# Shaping a minibinder against a Sphingobium response regulator

A methionine on a loop of the target is the landmark of this site: the starting binder lies against its side chain and hydrogen-bonds to its backbone. The target is a response regulator transcription factor from Sphingobium, and the binder is a helical miniprotein of 68 residues.

Target sequence: MTPASIVICDDHPLLVRGLADLIAGSDRFRVVATCGDGMHGLSAISALRPDLAVIDIAMPKMNGLELFVQARAAGWTGRGLLLTAAISDDETVHAVAAGVNGIVLKETAGTTLIDALEAVLAGQRWMPPDVLQAAVGRARASRDNSPLAMLTPREREVALMIADGRSNREAASALGLSEGTIKTHIRTIFEKLGADNRTAVALLVARSGARSEISFRR

Starting binder: MREGESDEEYYKRVKKKLKEFAERVSKIKDEDEFLDEIEKFLNEYIKPRKPHKLTMDLSQIFYKYMNR

Folding the sequences together gives this model.
Amino acid sequence: MTPASIVICDDHPLLVRGLADLIAGSDRFRVVATCGDGMHGLSAISALRPDLAVIDIAMPKMNGLELFVQARAAGWTGRGLLLTAAISDDETVHAVAAGVNGIVLKETAGTTLIDALEAVLAGQRWMPPDVLQAAVGRARASRDNSPLAMLTPREREVALMIADGRSNREAASALGLSEGTIKTHIRTIFEKLGADNRTAVALLVARSGARSEISFRR
Amino acid sequence: MREGESDEEYYKRVKKKLKEFAERVSKIKDEDEFLDEIEKFLNEYIKPRKPHKLTMDLSQIFYKYMNR
């Protein structure tokens, strides 16, 4: 009866020690490596082919979800359990789509990790209810703002005016702002959306399905 | 939820309900209605008892719908 092998990937050394000690208290698991970043984690998973990987999402070099996806692409068939301190829509969507086998919150790992590892090893999946609740809440919010959700309300008003083809002067007049303030908003909008010109912003607005007001065709 | 029901009995009962739920919600066209149904199932069947595996199963139904 050989213990299931585990690689731990997390850039917080005291947490890694605590997780390894917790796991060492079980006859069912054995930590075979610990790694402080995603690049070393990928190397360890490739070389050791562990039964399980416990992977922190927020790591330098390569985040934990990227690590899981790349390990899968390289042929690893073990089971991945993602540790997270906070939940975001993008990470949760990608984690489920990528086929991670479990999600554990760092704040409760001390009491839930062993149960989660046992369940995942047994072919089950593990996710706290609060993770899904947060994802539903984010879906409601992003539906109203679509890809414009990372903009503040003022930035969104400016982005919509740019998409309508209004000049900086026209946008400033409509919003009661100076042209200098409009230019500052536009720079921030370009940075946040990854757009390099006004036409790119207009295309993002149109393409997003987040055409918020667009039940009217032009 | 039933008084005196073991966690394993509860898990089996809710797993059966989840299969029926998945079929029903796949036909919902209104996204707000779909999100309401997910939250209702979550609050009624998932949050009272710690069936974390069922949370992941419910989340796959959610993300399948949201990504179509």

Every structure and binding effect here comes from computation, not experiment.

The binder's third helix covers that methionine, Met127, and nearby Val96 and Leu132. Its second helix follows the target from Pro129 to Arg143. Each variant is compared with the reference, the best design up to that point.

## 1. Phe62→Asp

The binder's Phe62 rests against the target's Leu132, Ala135, Val136 and Ala139. With aspartate there, the model finds binding far less likely. No reliable pose emerges, probably because a short, charged side chain can neither cover this nonpolar patch nor find a partner in it.

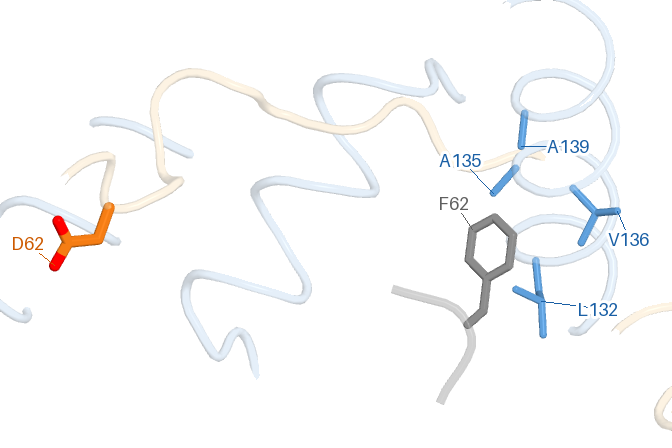
Phe62→Asp, overlaid on the earlier pose near Leu132, Ala135, Val136 and Ala139, with the old side chain gray, the new one orange and target residues blue. In every panel, a dashed line is a polar contact in that particular model; the text goes by what most predictions agree on, which may be fewer bonds.

## 2. Leu58→Ile

Leu58, in the binder's third helix, touches the target's Leu132. Swapping it for its isomer is expected to hurt, and the model cannot place the variant with confidence. Both residues are hydrophobic, so shape may be the issue: isoleucine branches nearer the backbone and suits a helix less well.

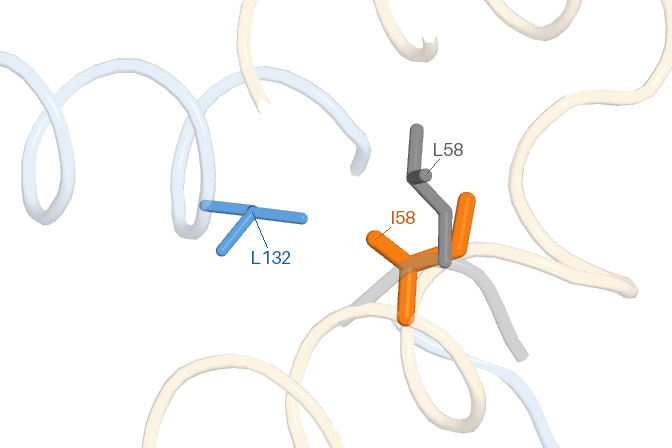
Leu58→Ile beside the target's Leu132.

## 3. Met56→Trp

The binder's Met56 lies against the target's Val96, Arg125 and Met127. The tryptophan variant is predicted to bind much more tightly and becomes the reference. It meets the same residues, and its broad ring probably fills the space among them more completely. The gain comes even though the binder's Asp57 loses its salt bridge to Arg125.

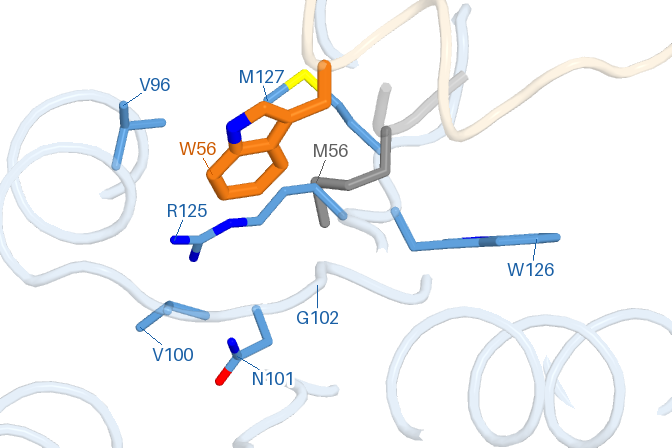
Met56→Trp among the target's Val96, Val100, Arg125, Trp126 and Met127.

## 4. Leu35→Ala

From the binder's second helix, Leu35 reaches the target's Val136, Ala139 and Arg140. Trimming it to alanine makes binding less likely, by the model. Only the Arg140 contact survives, and the lost nonpolar coverage seems to outweigh new contacts from the binder's Trp56 to Val100 and Tyr63 to Val96.

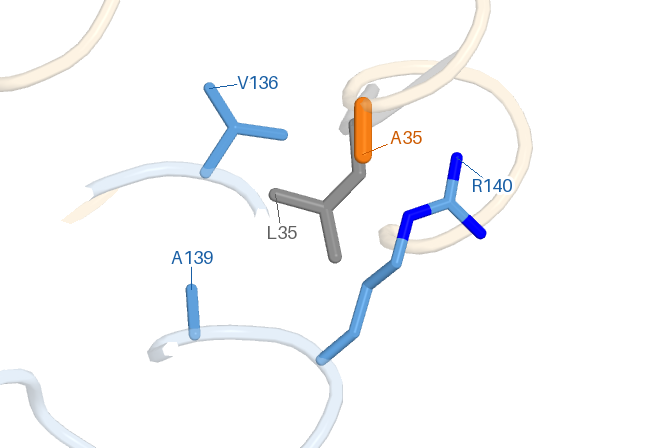
Leu35→Ala facing the target's Val136, Ala139 and Arg140.

## 5. Glu31→Leu

The binder's Glu31 leans on the target's Arg143 at the edge of the site. Leucine leaves predicted binding about the same and is not kept. It only grazes Arg143 and Leu151, while the binder's Trp56 picks up Val100. This rim position may be too exposed to reward a hydrophobic side chain.

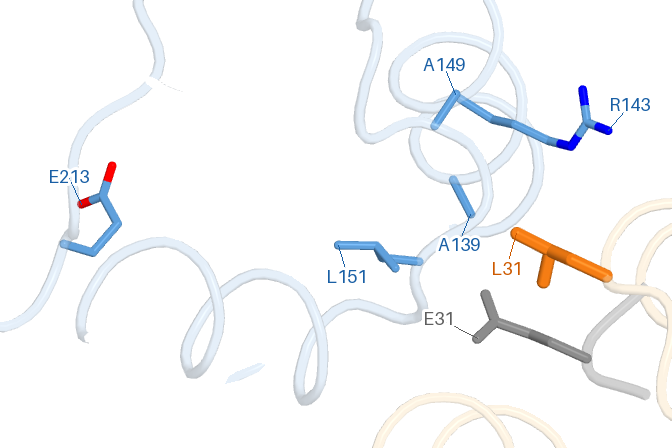
Glu31→Leu near the target's Ala139, Arg143 and Leu151.

## 6. Ile28→Met + Asp32→Glu + Leu35→Asp + Trp56→Phe

In the binder, loop residue Ile28 has no lasting target contact, and Asp32 brushes Arg140 and Arg143. Leu35 covers Val136, Ala139 and Arg140, while Trp56 meets Val96, Arg125 and Met127. Together the mutations are expected to hurt badly, and no dependable pose results. A charge on the nonpolar patch at 35 and a smaller ring at 56 are plausible causes, but neither is isolated.

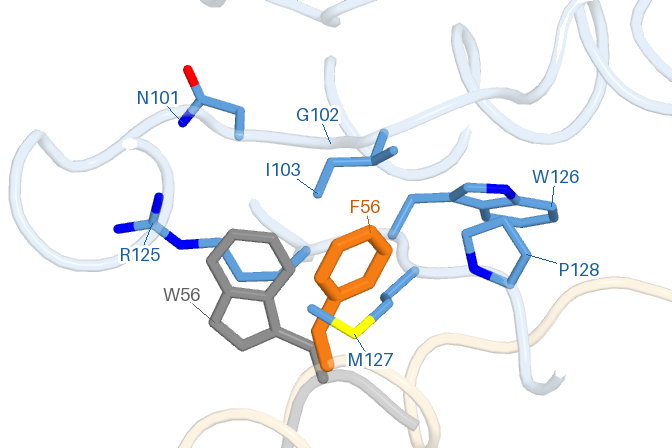
Trp56→Phe, overlaid on the earlier pose near the target's Gly102, Arg125, Trp126 and Met127.

## 7. Ile46→Lys + Tyr63→Arg + Tyr65→Phe + Arg68→Ile

The binder's Ile46 touches the target's Pro129, and Tyr63 touches Thr92 and Val93. Tyr65 and Arg68 make no persistent contact. This variant is predicted to bind far more weakly, with no trustworthy pose. Putting positive charges at two largely nonpolar contacts could explain it, though the blame cannot be divided.

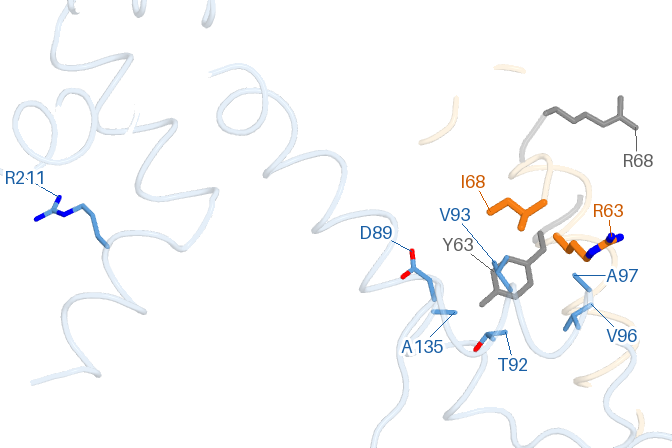
Tyr63→Arg + Arg68→Ile with the target's Asp89, Thr92, Val93, Val96 and Arg211.

## 8. Asp32→Ser + Lys53→Thr + Ser59→Ala + Tyr63→Phe

The binder's Asp32 skims the target's Arg140 and Arg143, and Lys53 hydrogen-bonds to Gln124. Ser59 sits against Met127 and Leu132, and Tyr63 against Thr92 and Val93. The combination is expected to help, and all four mutations enter the reference.

Ser32 now rests on Arg143, Thr53 touches Gln124 without the hydrogen bond, and Ala59 keeps its neighbors. Phe63 adds Asp89 and Ala135, and Trp56 reaches Gly102. Removing hydroxyls at 59 and 63 may suit their mostly nonpolar surroundings, but no single mutation can be credited.

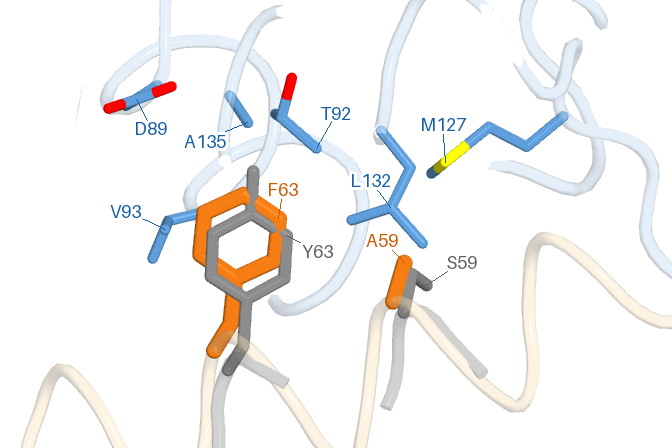
Tyr63→Phe + Ser59→Ala against the target's Asp89, Thr92, Val93, Met127, Leu132 and Ala135.

## 9. Ile46→Gly

Ile46 ends the binder's second helix, against the target's Pro129. Weaker binding is predicted with glycine. That contact disappears, as do the binder's hydrogen bonds from Lys47 to Gln133 and from Thr55 to the Met127 backbone, and Thr53's contact with Gln124. Losing the side chain and adding flexibility probably loosens this whole corner.

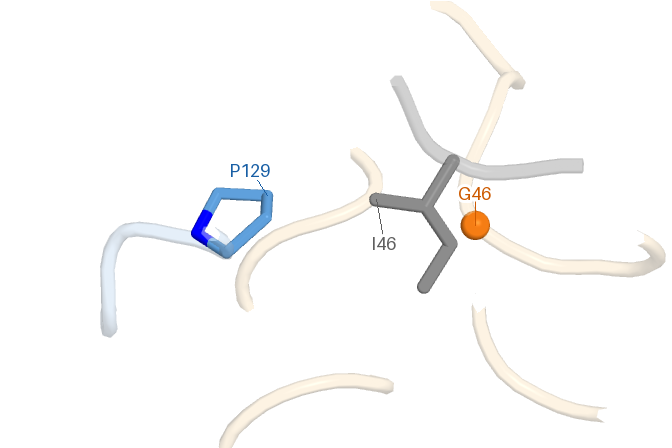
Ile46→Gly opposite the target's Pro129.

## 10. Pro51→Leu

Pro51 lies in the loop before the binder's third helix and makes no stable target contact. The leucine variant is more likely to bind, by the model, and takes over as the reference. Leucine stays clear of the target too, so contacts do not explain the gain. An effect on the binder's own loop is possible.

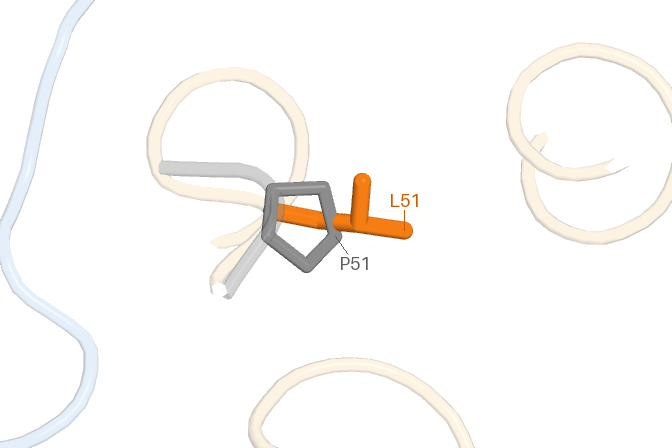
Pro51→Leu, with the old binder overlaid on the new pose and no target residue close enough to draw.

## 11. Ile38→Met + Leu42→Phe + Ala59→Glu + Phe63→Glu

The binder's Ile38 grazes the target's Leu132 and Val136, and Leu42 contacts Pro129, Leu132 and Gln133. Ala59 sits on Met127 and Leu132, and Phe63 on Asp89, Thr92 and Val93. Predicted binding is much weaker with this set.

Met38 settles on Leu132, but Phe42 loses it. Glu59 adds Thr92, while Glu63 keeps only a glancing contact with Val93. Leu35 loses Val136, and the Lys47 and Thr55 hydrogen bonds go. Two carboxylates on a mostly nonpolar surface near Asp89 are a likely cause, though they are not tested alone.

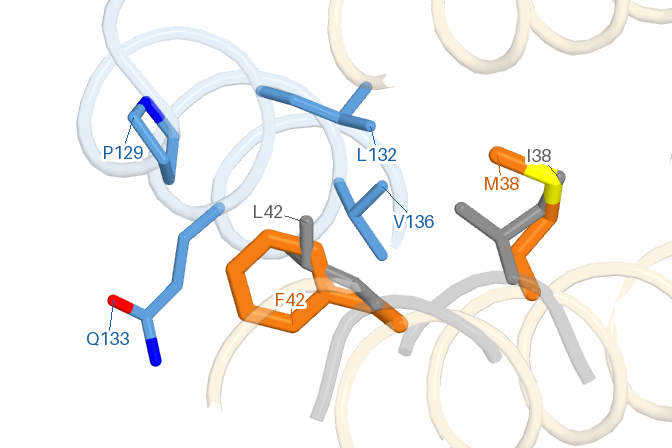
Leu42→Phe + Ile38→Met beside the target's Pro129, Leu132, Gln133 and Val136.

## 12. Leu42→Arg

The binder's Leu42 nestles among the target's Pro129, Leu132 and Gln133. Arginine here is expected to hurt greatly. It retains only Gln133, and the binder also loses the contacts of Glu31 with Arg143, Ile46 with Pro129 and Lys47 with Gln133. A long, charged side chain in this nonpolar spot probably unseats the second helix.

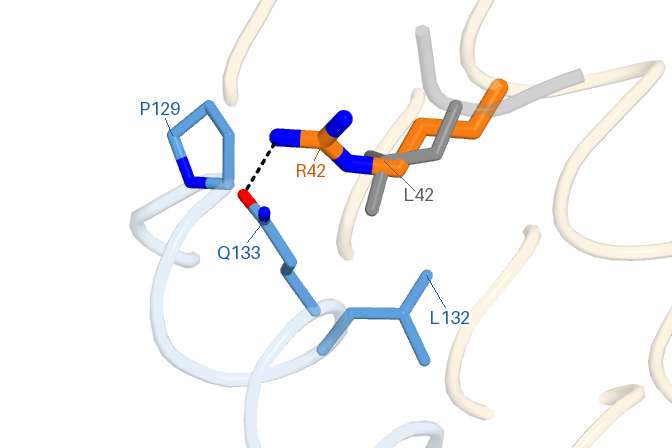
Leu42→Arg near the target's Pro129, Leu132 and Gln133.

## 13. Gln60→Glu

Gln60, in the binder's third helix, touches the target's Val96. Glutamate makes little difference to predicted binding, so the reference stands. Glu60 keeps Val96, both it and Asp57 form salt bridges with Arg125, and Thr53 gains Trp126. The charge pairs may barely repay the cost of shedding water.

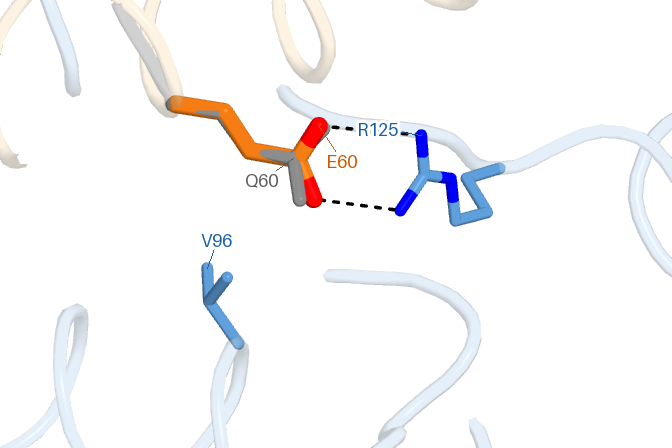
Gln60→Glu with the target's Val96 and Arg125.

## 14. Asn67→Ala

Near the binder's C-terminus, Asn67 lightly brushes the target's Val93 and Phe216. The alanine variant is about as likely to bind, by the model, and is set aside. Ala67 has no regular contact, suggesting that the asparagine contributes little. Elsewhere, the binder's Tyr11 gains a hydrogen bond to Gln124 and Thr53 meets Trp126.

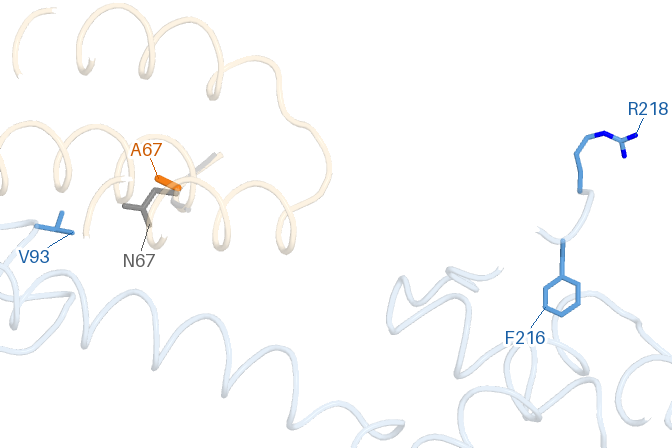
Asn67→Ala near the target's Val93, Phe216 and Arg218.

## 15. Glu39→Thr

The binder's Glu39 lies on the target's Val136 and forms a salt bridge with Arg140. Threonine is expected neither to help nor to hurt, and is not adopted. Thr39 and the Leu35 backbone both hydrogen-bond to Arg140, perhaps making up for the salt bridge, while Glu31 loses Arg143.

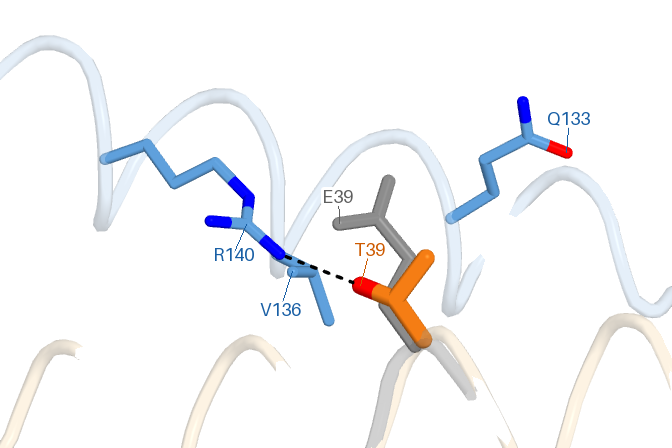
Glu39→Thr facing the target's Gln133, Val136 and Arg140.

## 16. Ile38→Val

Ile38, in the binder's second helix, only just reaches the target's Leu132 and Val136. With valine, predicted binding is essentially unchanged, and the reference stays. Val38 still grazes Val136, so the missing methyl group probably does little at the interface.

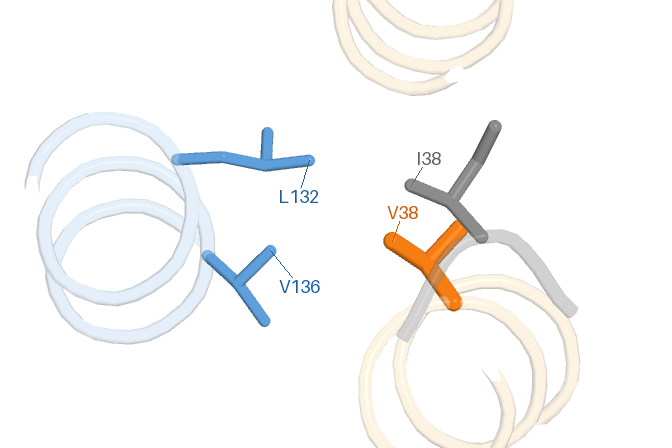
Ile38→Val beside the target's Leu132 and Val136.

## The resulting design

The best design is variant 10, which carries Asp32→Ser + Pro51→Leu + Lys53→Thr + Met56→Trp + Ser59→Ala + Tyr63→Phe. It is predicted to bind much more tightly than the starting binder, and its interface is modelled with confidence.

Final binder: MREGESDEEYYKRVKKKLKEFAERVSKIKDESEFLDEIEKFLNEYIKPRKLHTLTWDLAQIFFKYMNR

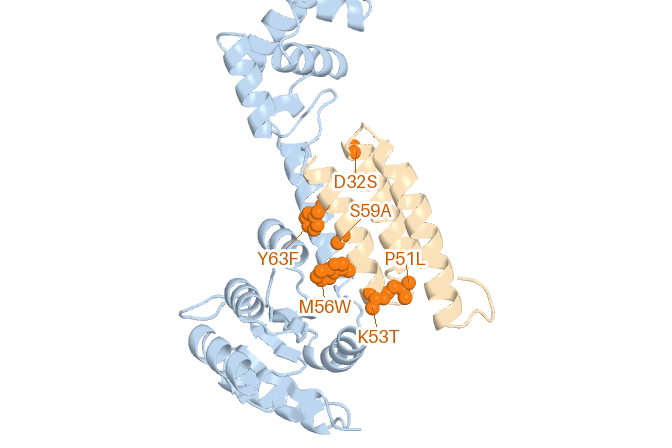
The final complex, with the target pale blue, the binder pale orange and side chains that differ from the start as orange spheres.

## What this target wants

The predictions favor a nonpolar binder face around the target's Met127 and Leu132. The clearest single gain is tryptophan at binder position 56, which in the final model lies among Val96, Val100 through Ile103 and Arg125 through Met127. Beside it, His52 and Thr55 hydrogen-bond to the Met127 backbone, though neither is varied.

Along the target surface from Pro129 to Ala139, the model favors keeping the binder's Leu35, Leu42, Ile46, Leu58 and Phe62. It also favors leucine over proline at 51, for reasons the contacts do not reveal. A small Ala59 and an aromatic Phe63 fit well, but their support comes only from combined mutations.

The predictions argue against charge at 42 and 62 and, less directly, at 35, 46, 59 and 63. They also discourage alanine at 35, glycine at 46 and isoleucine at 58. Positions 31, 38, 39, 60 and 67 tolerate the substitutions tried, and extra salt bridges to Arg125 bring no predicted gain. Close nonpolar packing appears to matter more here than added charge pairs.